Side-chain swaps in a nanobody against Theileria NifU-like protein 2

The starting design was a nanobody (VHH) of 123 residues, modelled against the chloroplast NifU-like protein 2 of Theileria orientalis, or possibly one domain of it. All structures and outcomes here were computed, with each prediction judged at the interface, and none was measured.

Target sequence: MELNEKNVEGVFDLIRPQLSSDGGGINLCKIVDNEIFVKFTGSCIGCPYRSTTLKEAIENNLTKFLKSPNGRPICVKVLESDN

Starting nanobody: QVQLQESGGGLVQPGGSLRLSCAASGDIIIIYDMGWYRQAPGHQRELVAVKTLRGFAFYTESVKGRFTISRDNARKMVYLQMNSLKPEDTAVYYCNAWARVRVGPGERIGQYWGQGTQVTVSS

In silico complex, binder last:
């Protein structure tokens, strides 16, 4: 599948029930080539070890179903909250 | 409190077709993801196809173009149309769902499994 906003949201929908069961969530912010910019919501905010594990799980699902546009591995970038 | 019941398995020749059905019942508020996994003897259970509430469909590579997943949200049903069946498709097929369910006075989101239906593709 092509790496675009629609297909990334589809992969996120696949993951969202598990995130919601823990009180968390994920928002897509933007896509730049192979880089997917996201923000975590709810219980996923401010948890560094969980954020790293979650980032990797999201990358694995994206890579399983979507094709990188430039041959580089799909990479998730987690945007921080303001402070 | 939640049950997933598969049907439609059986024995077919290579190149044949089968349609699997799964009905969800119980104290279900909403089903998010609904789909199919399979397990052959000596192998790990693997994803076959899943359809999200918003209608996105995902397939494992080996079944793309041959299998089609569909959903009836009102009836809490998921279907798997399996065409051009191969001996490698022989497995127990399990229905799977992520759902928000009523638990006493509250709610939970959980993952649920059916008991499985046998599909055998043999010449």
């Amino acid at each position: 599948m092509e790496l675009n906003e629609k297909n990334v949201e589809g992969v996120f929908d696949l993951i969202r029930p598990q995130l919601s069961s823990d009180g968390g969530g994920i928002n897509l912010c933007k896509i730049v080539d192979n880089e997917i910019f996201v923000k975590f919501t709810g219980s996923c905010i401010g948890c560094p070890y969980r954020s790293t594990t979650l980032k990797e799980a999201i990358e694995n699902n994206l890579t399983k179903f979507l094709k990188s546009p430039n041959g580089r591995p799909i990479c998730v970038k987690v945007l921080e909250s303001d402070n | 409190q939640v049950q997933l019941q598969e049907s439609g398995g059986g024995l077919v020749q290579p190149g044949g077709s089968l349609r699997l059905s799964c009905a969800a019942s119980g104290d279900i508020i909403i089903i998010y993801d609904m789909g199919w996994y399979r397990q052959a003897p000596g192998h790990q259970r693997e994803l076959v196809a899943v359809k999200t509430l918003r209608g996105f469909a995902f397939y494992t590579e080996s079944v793309k173009g041959r299998f089609t997943i569909s959903r009836d949200n009102a009836r809490k049903m998921v279907y798997l149309q399996m065409n051009s069946l191969k001996p490698e498709d022989t497995a127990v097929y399990y229905c799977n769902a992520w759902a928000r369910v009523r638990v006493g006075p509250g709610e939970r989101i959980g993952q649920y499994w059916g008991q499985g239906t046998q599909v055998t593709v043999s010449s």

Numbering runs sequentially along each chain, without an antibody scheme. The nanobody sat on a mostly helical surface. In its CDR2, F58 lay against target M1, G10, V11, L14 and F65, and F56 against K6 and G10. Binder T52 met D13 and L14, while R54 formed salt bridges with E9 and D13, close to the like-charged R16.

Binder D33 and V50 also touched target L14, and framework L47 touched F65. Around target P17 gathered Y32 from CDR1 and two CDR3 residues: W98, which also reached Q18, and I109, which reached S20 and S21. Each variant was built on the best design so far, the incumbent, and compared with it.

1. F56L with F58P was predicted to diminish binding sharply. The calculation could no longer place the nanobody with confidence. Both CDR2 aromatic rings were gone, and proline may also have strained the backbone where F58 had covered the target's hydrophobic patch.

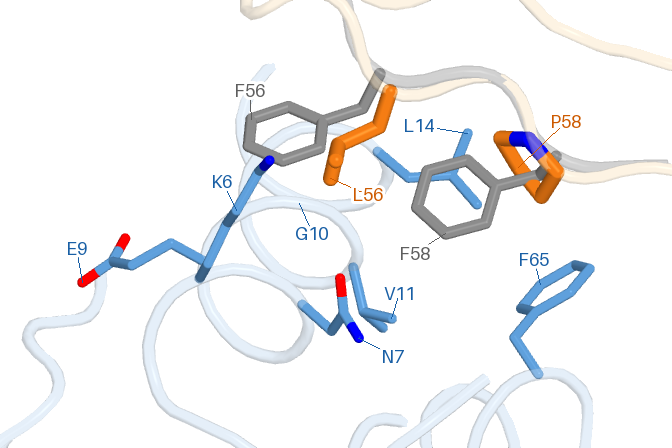
Binder swaps F58P and F56L, overlaid on the earlier pose near target G10, V11, L14 and F65, with old side chains gray, new ones orange and target residues blue. Each close-up shows one of several predicted models, with close polar atoms joined by dashes; the description keeps to bonds found in a majority of the models.

2. The calculation strongly disfavored T52R, R54H and F56Y together. No reliable pose emerged. Arginine may have been too large for the place T52 held beside target D13 and L14, and histidine, shorter and mostly neutral, would poorly replace R54's salt bridges.

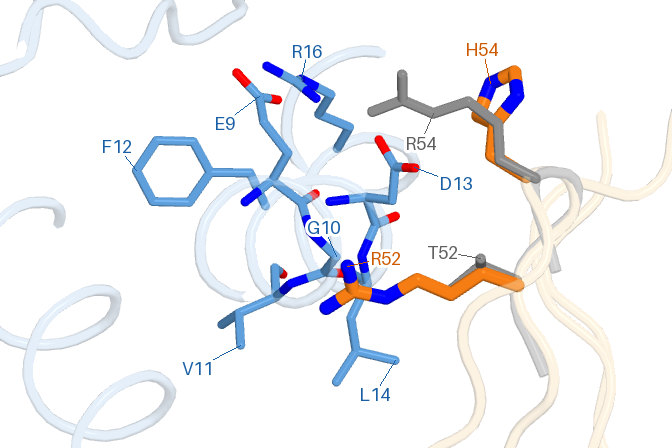
T52R and R54H, overlaid on the earlier pose near target E9, D13, L14 and R16.

3. Pairing F56Y with W98D was predicted to diminish binding greatly. The docking became uncertain. Tyrosine added only a hydroxyl near target K6 and G10, whereas aspartate replaced a broad ring against P17 and Q18 with a small charged group, plausibly the greater disruption.

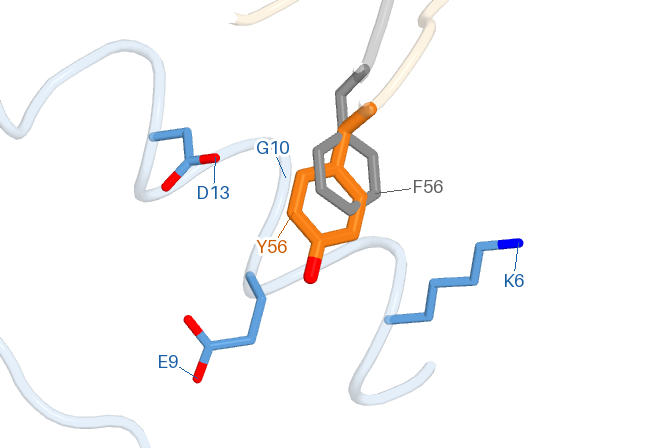
F56Y with target K6, E9, G10 and D13.

4. F56M, P105Y and G110A were favored by the calculation and entered the incumbent. Flexible M56 kept the contacts with target K6 and G10 and added N7, although binder R54 lost its bridge to E9. CDR3 positions 105 and 110 had no consistent target contact before or after. Methionine may have fitted the helix better, but an indirect effect through CDR3 was also possible.

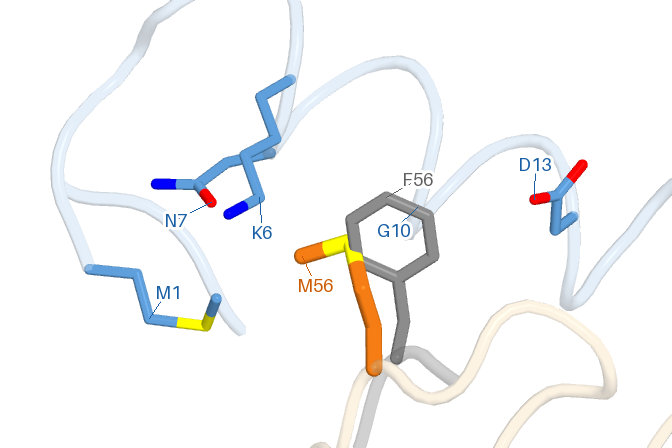
F56M with target K6, N7 and G10.

5. Predicted binding was greatly diminished by F58L, W98Y and Y105G. The model offered no dependable arrangement of the complex. Two large interface side chains shrank at once, probably covering less of target L14 and F65 on one side and P17 on the other.

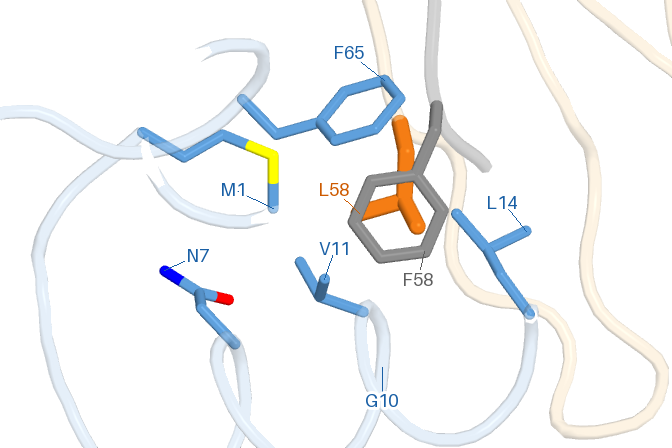
F58L with target M1, G10, V11, L14 and F65.

6. Y32S with F58A was heavily disfavored. The nanobody's position was left unresolved. Serine and alanine were probably too small to replace the rings that had rested on target P17 and on the patch around L14.

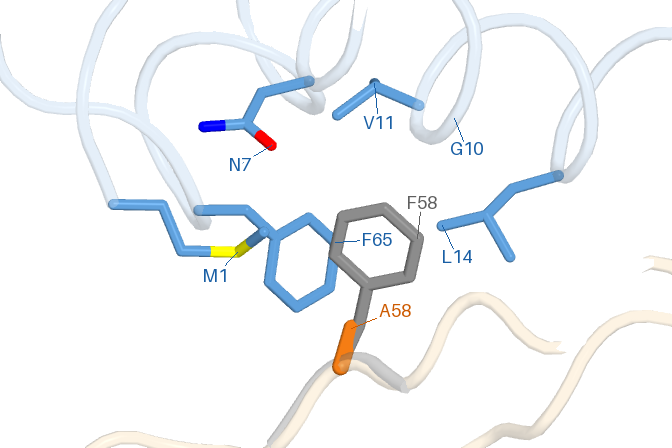
F58A, overlaid on the earlier pose near target V11, L14 and F65.

7. The combination of Y32L, M56I and Y59N was predicted to diminish binding. L32 still met target P17, and position 59 still only grazed F65. However, I56 kept K6 while losing N7 and G10, perhaps because its branched chain had less reach than methionine. Binder D33 also lost contact with target L14.

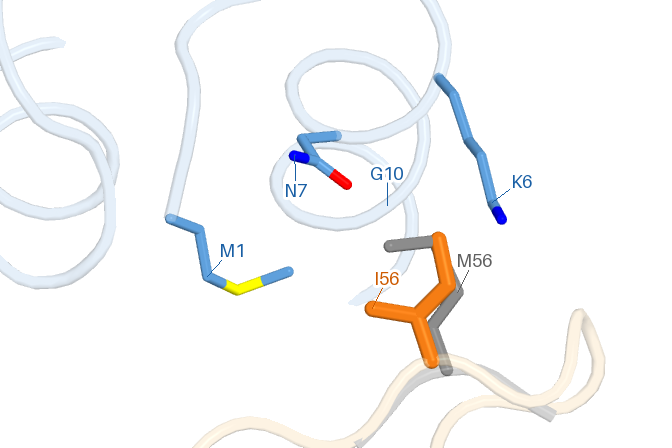
M56I with target K6, N7 and G10.

8. Y32E, T52N and F58Y were strongly disfavored as a set. No trustworthy pose was found. The swaps brought a charge toward target P17, an amide toward D13 and L14, and a hydroxyl toward the hydrophobic patch. Any of these could have been costly to bury.

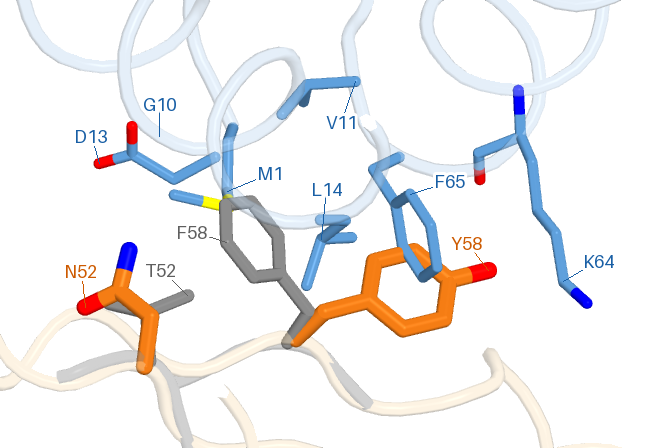
F58Y and T52N, overlaid on the earlier pose near target D13, L14 and F65.

9. The calculation disfavored Y59G with I109V. The shorter V109 retained target P17 and S21 but lost S20, while position 59 remained marginal to F65. Binder R54 was no longer close to target R16, which should have helped if anything. Reduced coverage at 109 or a looser backbone at G59 might have outweighed that.

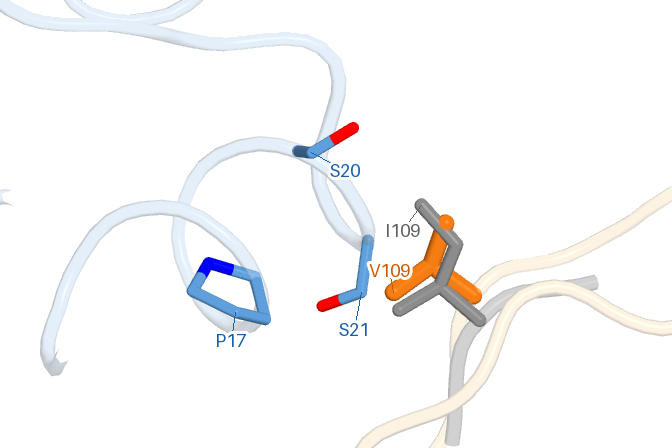
I109V with target P17, S20 and S21.

10. D33R with I109T was predicted to boost binding, and both were carried forward. R33 kept the contact with target L14 and added a hydrogen bond to its backbone, something arginine can donate and a charged aspartate cannot. T109, like valine, held P17 and S21 but lost S20. The new bond was therefore the likelier source of the gain, though the swaps were not tested separately.

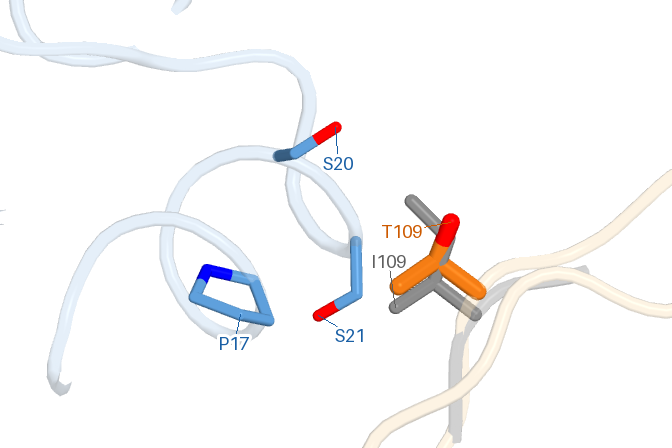
I109T with target P17, S20 and S21.

11. T52H plus W98Q was predicted to diminish binding severely. The complex could not be modelled with confidence. Histidine may have crowded target D13, while glutamine offered P17 and Q18 none of tryptophan's flat surface.

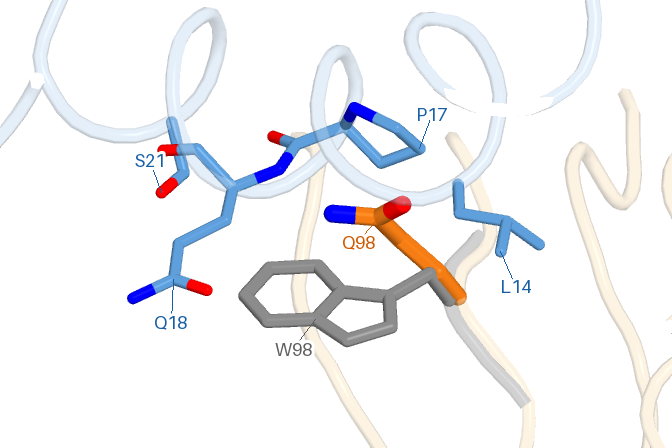
W98Q, overlaid on the earlier pose near target P17 and Q18.

12. R54K with F58P was strongly disfavored by the calculation. Again the pose was unreliable. Lysine preserved the positive charge that had paired with target D13, so proline's removal of the F58 ring seemed the more likely cause.

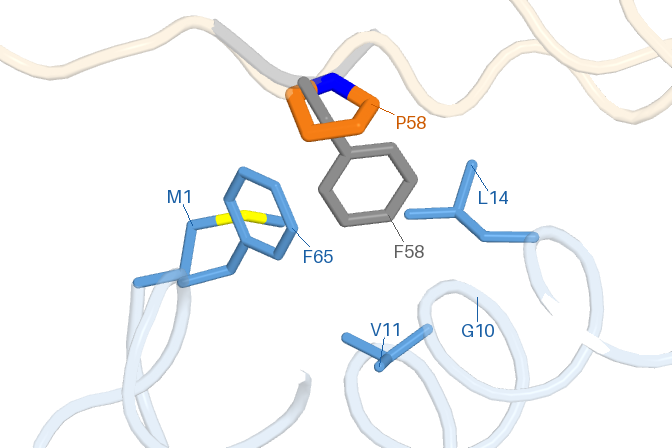
F58P, overlaid on the earlier pose near target V11, L14 and F65.

13. The calculation favored M56Q with T109I, making this variant the incumbent. Restored I109 regained target S20 alongside P17 and S21. Q56 only brushed K6, N7 and G10, where methionine had lain against the last two. Fuller coverage at 109 may explain the gain, though a polar glutamine could also have suited the site near K6 and N7.

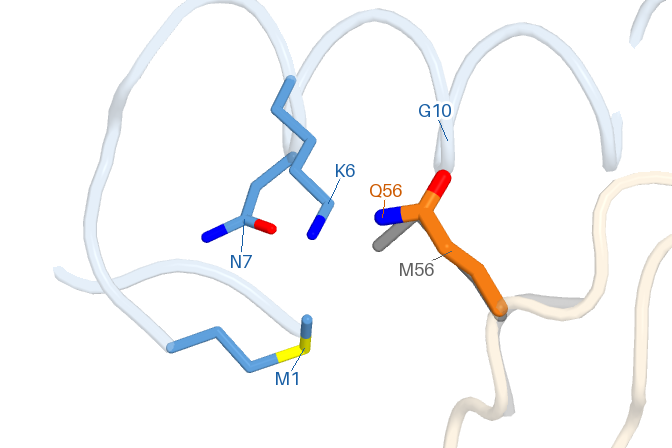
M56Q with target K6, N7 and G10.

14. V50M and R54Y together were predicted to diminish binding. M50 touched target L14 just as valine had. Y54 stayed against D13 but could not form the salt bridge, a loss that apparently outweighed relief from the like charge of target R16.

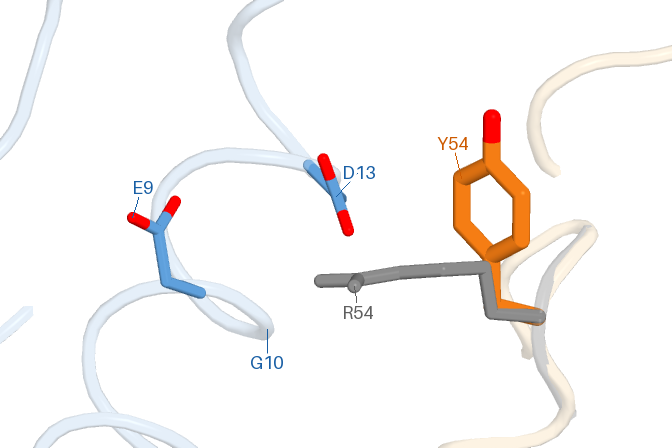
R54Y with target E9, G10 and D13.

15. F58L with Y105G was disfavored by a wide margin. L58 retained target M1, V11, L14 and F65 but lost G10. Binder Q56 settled against G10 instead, and T52 lost L14. Position 105 still made no lasting contact. Leucine probably could not fill the space over the target's glycine as a flat ring did, although G105 may also have loosened CDR3.

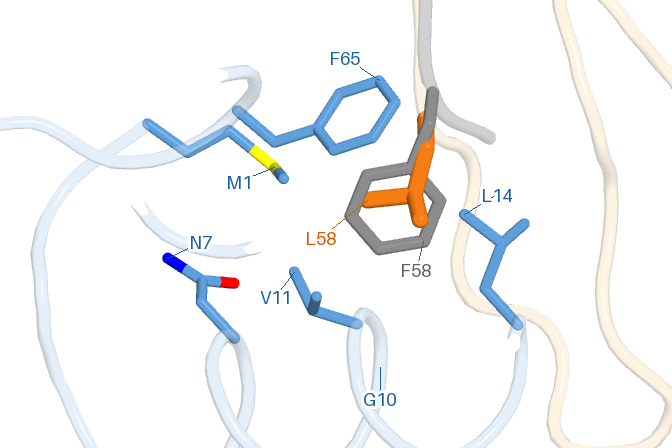
F58L with target M1, G10, V11, L14 and F65.

16. A large drop in binding was predicted for Q56F with F58L. F56 lay against target M1 and G10, replacing glutamine's light contacts, while L58 again lost G10. With Y105 intact this time, the result pointed further toward position 58, and suggested that a ring at 56 could not substitute for one there.

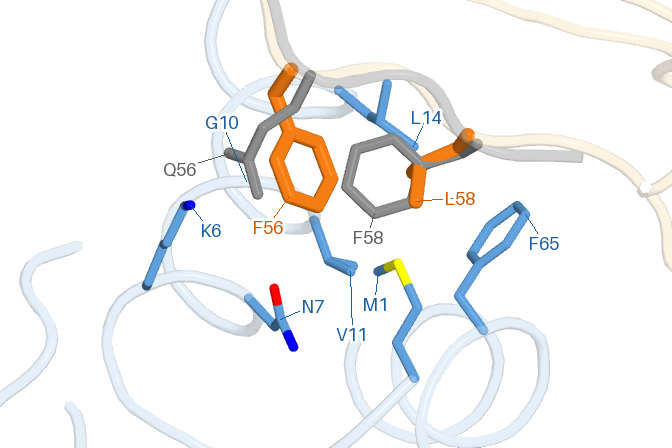
F58L and Q56F with target M1, G10, L14 and F65.

The best design overall was variant 13, which differed from the start by D33R, F56Q, P105Y and G110A. The calculation favored it over the start by a large margin and modelled its interface with confidence.

Final nanobody: QVQLQESGGGLVQPGGSLRLSCAASGDIIIIYRMGWYRQAPGHQRELVAVKTLRGQAFYTESVKGRFTISRDNARKMVYLQMNSLKPEDTAVYYCNAWARVRVGYGERIAQYWGQGTQVTVSS

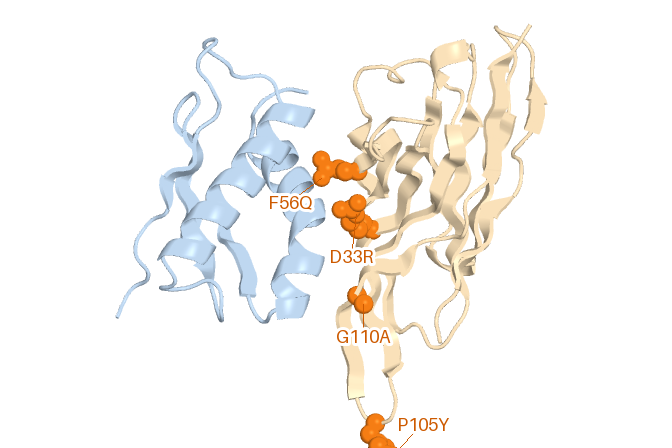
The final complex, with the target pale blue, the binder pale orange and side chains that differ from the start shown as orange spheres.

Against this target, the predictions favored phenylalanine at binder position 58, covering target M1, G10, V11, L14 and F65, with hydrophobic support from L47 and V50. Around target P17 they favored the rings of Y32 and W98, plus an isoleucine at 109 long enough to reach S20. They also favored arginine at 33 to bond with the target's L14 backbone, arginine at 54 to pair with D13, and a compact threonine at 52. Position 56 accepted flexible methionine or glutamine, while the roles of Y105 and A110 remained unexplained.

The changes to avoid were replacing F58 or W98, enlarging T52 and removing the charge at 54. Every variant that did so was disfavored, although each carried other swaps that may have shared the blame.